# Binding a tryptophan-bearing face of zebrafish TMX3a

A tryptophan sits in a loop just ahead of the Cys-Ala-Tyr-Cys motif in our target, the thioredoxin domain of the zebrafish protein disulfide-isomerase tmx3a. We follow a 93-residue minibinder as its contacts with this site are mutated. All structures and effects here are predictions, with no binding measurements behind them.

Target sequence: YVEGLDDKFTEFRQNELWLVEFYAPWCAYCHTFEPVWTEVGAELKSLGSPVNVGKIDTTAHTSIATEFNIRGYPTIKLFKGDLSFDYKGPRTKDGIIEFTNRVSG

Starting binder: SDVKEAIKVIKKLAKKGKDEKLIKELLRKLKKIDPKLEKTFKIEFRIFFRQFGPKELKKELRNLLRHIIRQIMKVMKGKVDEKEMKKAIKELQ

Here is the predicted structure of the unmutated complex.
């Protein structure tokens, strides 16, 4: 339910809704967050949401950190066409899904 | 070797914490091993020090430094003593 993304993600997001976690393998906060992100992907799919859920290892795709101005890990962004929206709320399933439904709708 | 020199700098950095001279030295050693490693970890150190303050720094820096060792092992597969590299990782836990 969560897609692993690479640097080609920048080419395909234009016509789709994408909820993306930017992470680094070395970051302990990302490891703690992993179960929550898995639940987010499963719940949005269960709800029939048009929002695609992904994650990208920013250390493996260094251009992504620069392009999206990543300043810390994990970073959660919703992409709606050319627009991006940073999630700055609690790193909980319910918080992320509420944000996603509100901004994508 | 360049790998052994990088590991020495990594161990010093783990003990000392934020040190601009040691970071620059490590990046130079990484460039000799693989320019992609230097490029990656120049960015990752910048993000790291932006994200973490003094209280988290030592623990989280060890996580980053262990990841650097793992990436060296990946790039240098078959060209390094994996026992020595795994020992270095364990010393940083």
């Amino acid at each position: 339910y969560v897609e692993g993304l690479d640097d080609k993600f920048t080419e395909f997001r234009q016509n789709e809704l994408w909820l993306v976690e930017f992470y680094a393998p070395w970051c302990a906060y990302c490891h703690t967050f992993e179960p929550v992100w898995t639940e987010v992907g499963a719940e949005l799919k269960s709800l029939g949401s048009p929002v695609n859920v992904g994650k990208i290892d920013t250390t493996a795709h260094t251009s992504i950190a620069t392009e999206f101005n990543i300043r810390g890990y994990p970073t959660i962004k919703l992409f709606k066409g050319d627009l991006s929206f940073d999630y700055k709320g609690p790193r909980t399933k319910d918080g992320i899904i509420e944000f996603t439904n509100r901004v994508s709708g | 070797s360049d790998v052994k020199e990088a590991i020495k700098v990594i161990k010093k950095l783990a003990k000392k914490g934020k040190d601009e001279k040691l970071i620059k030295e490590l990046l130079r050693k990484l460039k000799k091993i693989d320019p992609k490693l230097e490029k990656t970890f120049k960015i990752e150190f910048r993000i790291f020090f932006r994200q973490f303050g003094p209280k988290e720094l030592k623990k989280e820096l060890r996580n980053l430094l262990r990841h650097i060792i793992r990436q060296i092992m990946k790039v240098m597969k078959g060209k390094v003593d994996e026992k020595e590299m795994k020992k270095a990782i364990k010393e940083l836990q």

The binder's helix 3 runs past target Thr59, Thr62 and the Ile70–Tyr73 loop. Binder Glu44, Phe48, Phe52, Leu64 and His67 gather around the tryptophan, Trp26. Mutations always refer to the binder, and each variant is compared with the parent, the best design so far.

## 1. F48V+Q51V+E60V

This combination is predicted to be strongly deleterious. In the parent, Phe48 rests against target Trp26, Gln51 hydrogen-bonds to the backbone of target Tyr73, and Glu60 only grazes the target. Valine shortens all three side chains and cannot make that hydrogen bond. The variant has no reliable placement, and the blame cannot be divided.

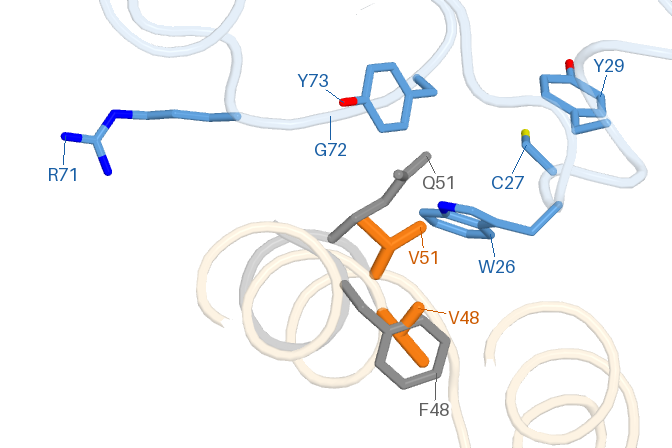
Q51V and F48V near Trp26, Gly72 and Tyr73, with old side chains gray, new ones orange and target residues blue. Throughout, dashed lines are the polar contacts of just the one model drawn; only those that persist from model to model count as bonds in the text.

## 2. E44L+E60A+L64Q

These mutations are predicted to be highly deleterious, leaving the binding mode uncertain. Glu44 hydrogen-bonds to target Trp26 and Tyr73, which leucine cannot do, while glutamine replaces Leu64's nonpolar contact with Trp26 by a polar side chain. Either change could be costly; Ala60 removes little contact.

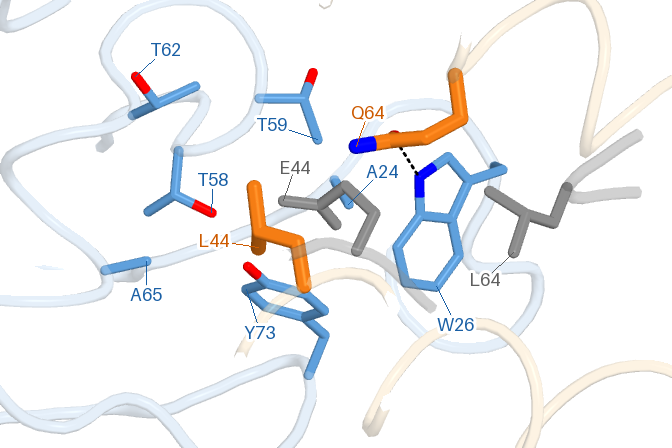
E44L and L64Q with target Trp26, Thr59, Thr62 and Tyr73.

## 3. L64D

On its own, L64D is predicted to be severely deleterious. Leu64 lies against target Trp26, and with aspartate the complex cannot be modelled reliably. A short, charged side chain probably covers the indole poorly and is expensive to remove from water.

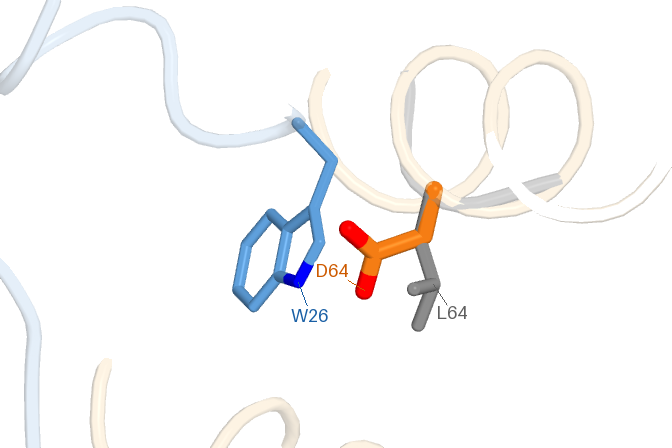
L64D beside target Trp26, with the variant overlaid on the parent's pose.

## 4. T40N

Asparagine at position 40 is predicted to be deleterious. Thr40 touches target Thr59 and Thr62, whereas Asn40 hydrogen-bonds to the Thr59 backbone. Binder Ile43 also loses touch with Thr62. The new bond apparently fails to repay the lost packing.

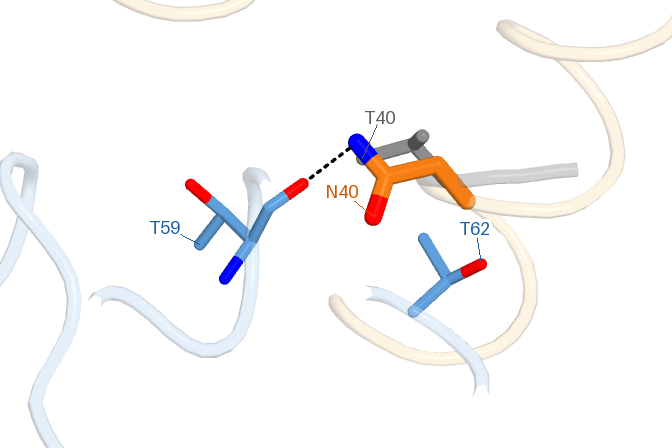
T40N with target Thr59 and Thr62.

## 5. T40L+E44L+I47F

The prediction for this set is strongly deleterious, with no trustworthy pose. Leucines remove the polar groups of Thr40 and Glu44, including Glu44's hydrogen bonds to the target. Phenylalanine enlarges Ile47, which already fits against target Ile70, Gly72 and Tyr73. Lost bonding and crowding are both plausible causes.

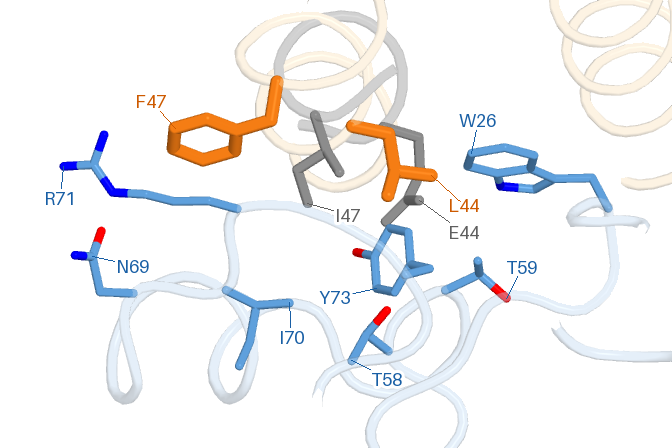
E44L and I47F near target Trp26, Thr59, Ile70 and Tyr73.

## 6. E44R+F48Y+E56K

Together these are predicted to be very deleterious, and the docking becomes uncertain. Arg44 replaces a hydrogen-bond acceptor with a long, positive donor, and Tyr48 adds a hydroxyl to the ring that meets target Trp26. Lys56 reverses a charge that only brushes target Tyr29. No single cause is isolated.

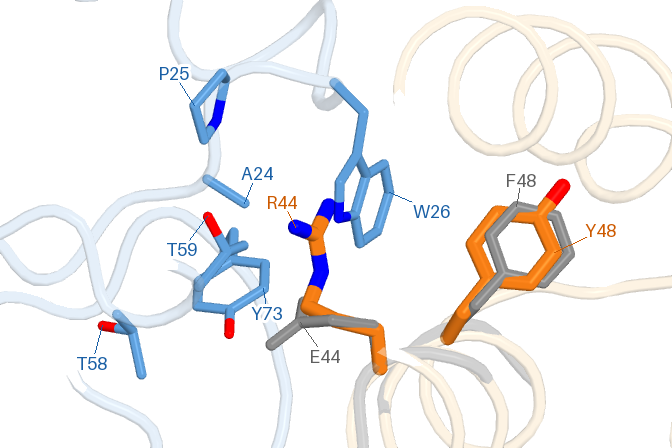
E44R and F48Y near target Trp26 and Tyr73, with the variant overlaid on the parent's pose.

## 7. F48L

F48L is predicted to be beneficial. Leucine keeps phenylalanine's contact with target Trp26. Elsewhere, binder Ile47 reaches target Arg71 and binder Glu56 gains packing and a hydrogen bond with target Tyr29, although binder Ile43 leaves Thr62. The smaller hydrophobe may let the helices settle more comfortably. This variant becomes the parent.

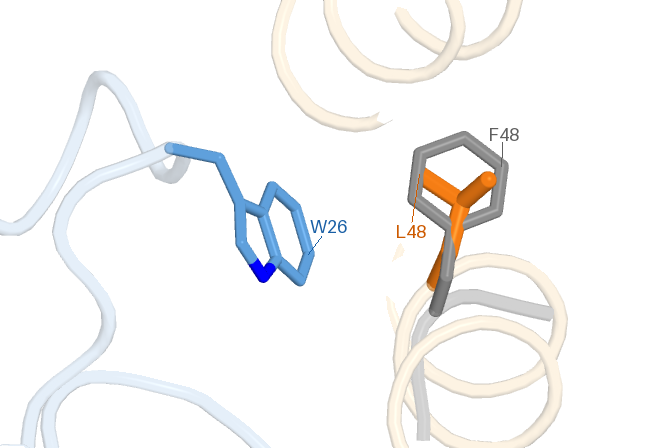
F48L with target Trp26.

## 8. R50E

This charge reversal is predicted to be neutral. Binder Arg50 lies against target Arg71 despite their like charges, while Glu50 hardly reaches it. Relief of repulsion may offset lost contact, or the position may matter little. The parent keeps Arg50.

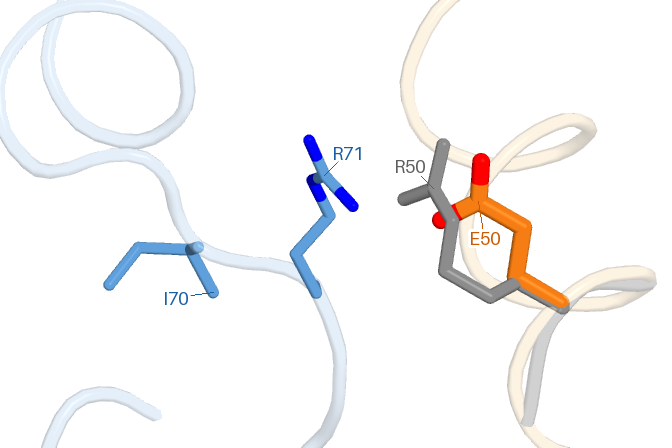
R50E with target Ile70 and Arg71.

## 9. R50L+F52P+L64F

This trio is predicted to be strongly deleterious. Phe52, in a binder loop, spans target Trp26 and Tyr29, but Pro52 makes no stable contact. Phe64 still meets Trp26, and Leu50 only skims target Arg71. Hydrogen bonds from binder Glu56 to Tyr29 and binder Asn63 to the Trp26 backbone also disappear. Losing the ring at 52 is a plausible but unproven cause.

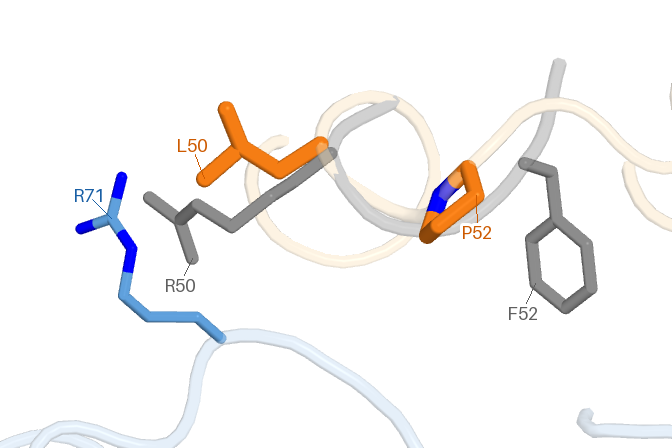
F52P and R50L with target Arg71, the parent overlaid on the variant's pose.

## 10. L48I+R50L+E60Q

The combined effect is predicted to be neutral. Ile48 still touches target Trp26, Leu50 contacts target Arg71, and Gln60 keeps the hydrogen bond that Glu60 makes in this parent to the target's Ala28 backbone. Each replacement seems able to do its predecessor's job, but none is carried forward.

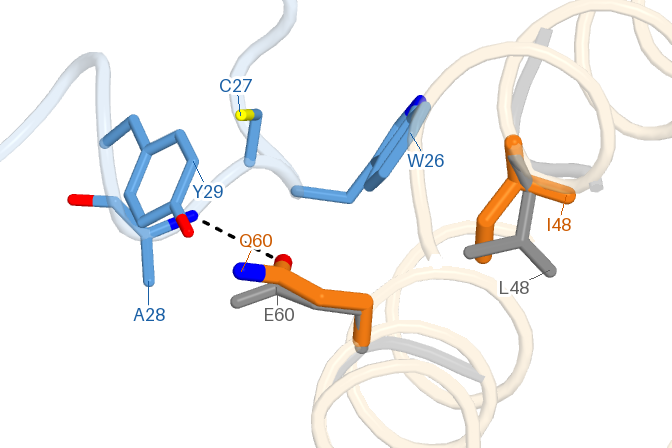
E60Q and L48I with target Trp26, Ala28 and Tyr29.

## 11. E44D+F52L+E60M

A strongly deleterious effect is predicted here. The shorter Asp44 keeps the hydrogen bond to target Trp26 but loses target Tyr73. Leu52 retains target Tyr29 but not Trp26. Met60 trades the Ala28 backbone bond for packing along target residues 26–29. Binder Thr40 also loses a hydrogen bond to target Thr62. Side chains that bridged two target residues now reach only one of the pair, which may explain the decline.

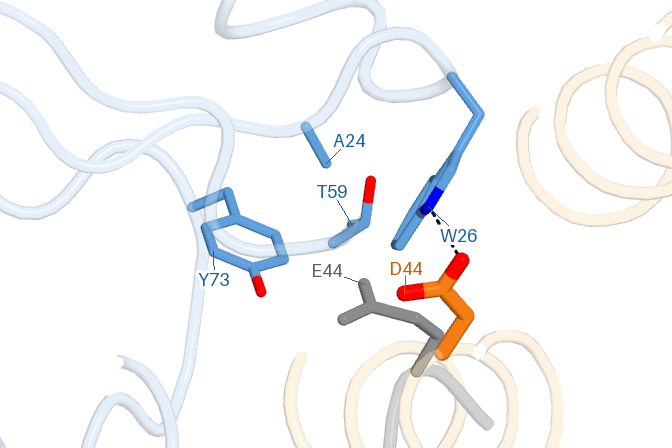
E44D with target Trp26, Thr59 and Tyr73.

## 12. K39E

K39E is predicted to be neutral. Lysine and glutamate both lean on target Thr62, suggesting that this contact is indifferent to charge. The parent is unchanged.

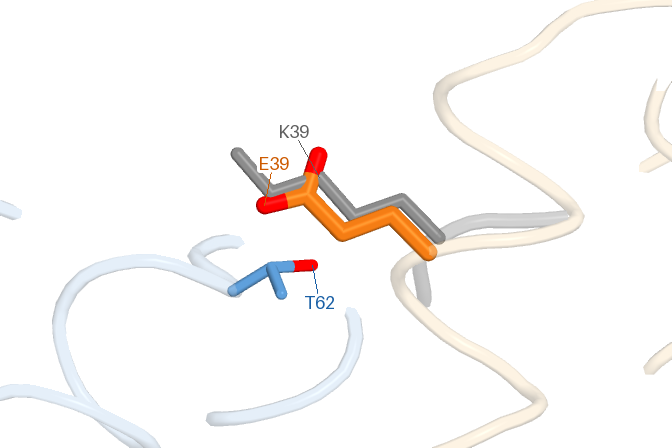
K39E with target Thr62.

## 13. K39E+E44Q+H67F

This combination is predicted to be beneficial. Glu39 still touches target Thr62, and Gln44 preserves both hydrogen bonds to target Trp26 and Tyr73 without a charge. Phe67 keeps histidine's contacts with target Pro25 and Trp26 and replaces its hydrogen bond to target Thr59 with packing. Binder Ile47 loses Arg71.

Since K39E alone is neutral, easier burial of Gln44 or Phe67 is a reasonable explanation, though their effects are not separated. All three mutations enter the parent.

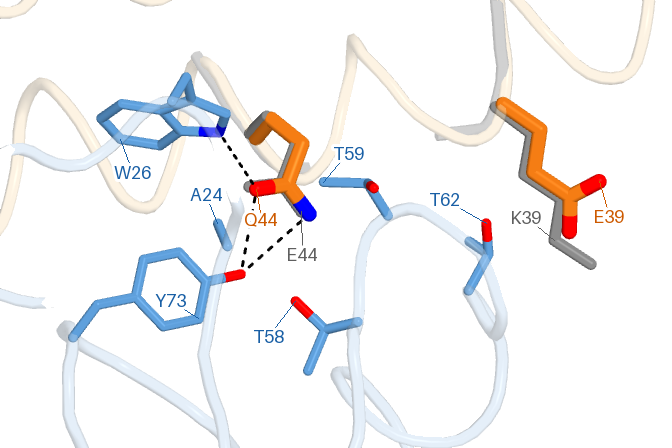
E44Q and K39E with target Trp26, Thr59, Thr62 and Tyr73.

## 14. Q51K+F52L+N63Y

These changes are predicted to be highly deleterious. Neither Lys51 nor Leu52 holds a lasting contact, so Gln51's bond to the target's Tyr73 backbone and Phe52's cover of Trp26 and Tyr29 are gone. Tyr63 touches target Ala28 but gives up Asn63's bond to the Trp26 backbone. Any of these losses could contribute.

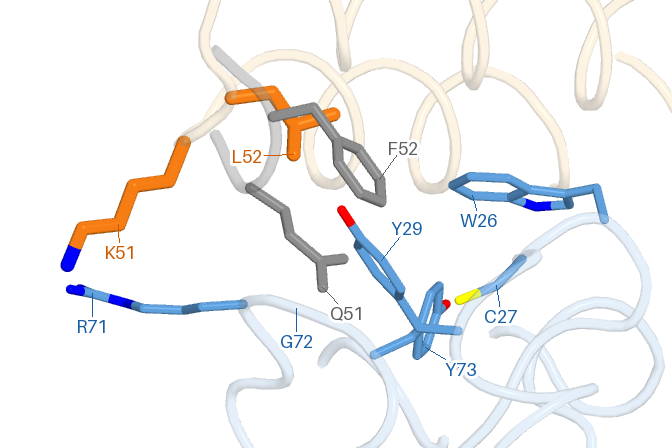
Q51K and F52L near target Trp26, Tyr29, Gly72 and Tyr73.

## 15. I43L

The predicted effect of I43L is neutral. Ile43 touches target Thr62 in this parent, and leucine does likewise, although binder Gln44 loses its packing with target Tyr73. Either aliphatic shape appears adequate, and Ile43 stays.

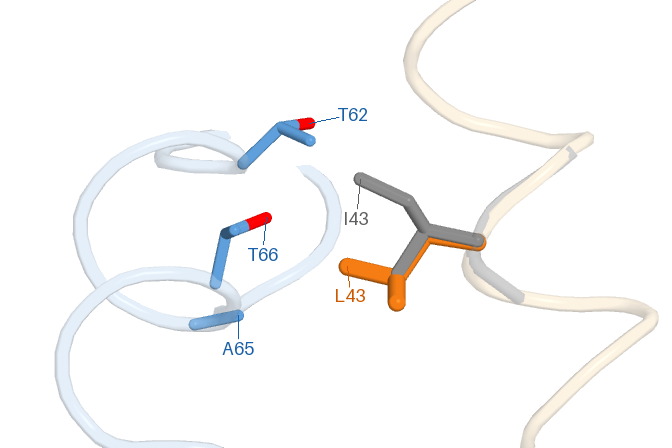
I43L with target Thr62, Ala65 and Thr66.

## 16. L48Q

L48Q is predicted to be strongly deleterious. Like leucine, Gln48 touches target Trp26, and it adds packing and a backbone hydrogen bond with target Tyr73. However, binder Thr40 loses target Thr59 and Thr62, and binder Gln51 loses target Gly72. Burying an amide here may be costly and may shift helix 3, outweighing the added contacts.

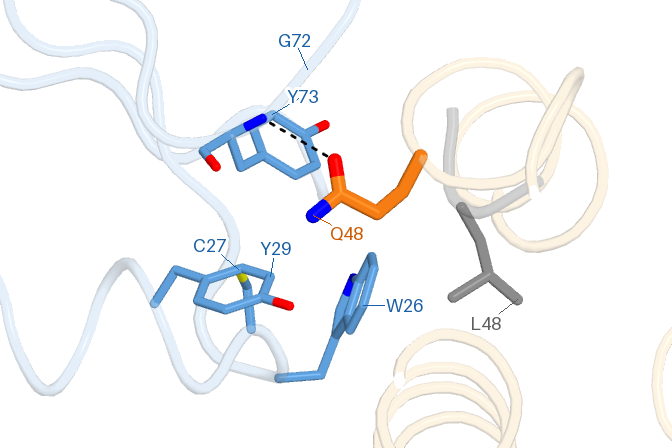
L48Q with target Trp26, Gly72 and Tyr73.

## What this target wants from a binder

The best design is variant 13, carrying K39E+E44Q+F48L+H67F. It is predicted to be much better than the starting binder, and its interface is modelled with confidence.

Final binder: SDVKEAIKVIKKLAKKGKDEKLIKELLRKLKKIDPKLEETFKIQFRILFRQFGPKELKKELRNLLRFIIRQIMKVMKGKVDEKEMKKAIKELQ

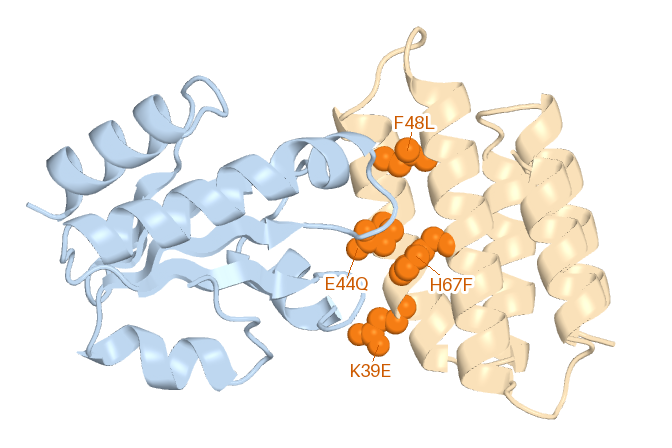
The final complex, with the target pale blue, the binder pale orange and side chains that differ from the start as orange spheres.

The predictions favor a nonpolar collar around target Trp26, made of binder Leu48, Phe52, Leu64 and Phe67. Position 48 prefers leucine to phenylalanine and appears to accept isoleucine. The clearest things to avoid are glutamine at 48 and aspartate at 64, each very costly alone.

Polar side chains of the right reach complete the site. Glutamine or glutamate at binder position 44 bridges target Trp26 and Tyr73, while Gln51, Glu60 and Asn63 bond to the target backbone and Glu56 to Tyr29. Every variant that replaces Gln51 or Phe52, or puts leucine, arginine or aspartate at 44, fares poorly, although always with other mutations present.

Along helix 3, the predictions favor threonine over asparagine at 40, facing target Thr59 and Thr62, and the best design retains Ile47 against the Ile70–Tyr73 loop. Binder positions 39, 43 and 50 tolerate the substitutions examined and offer the most apparent freedom.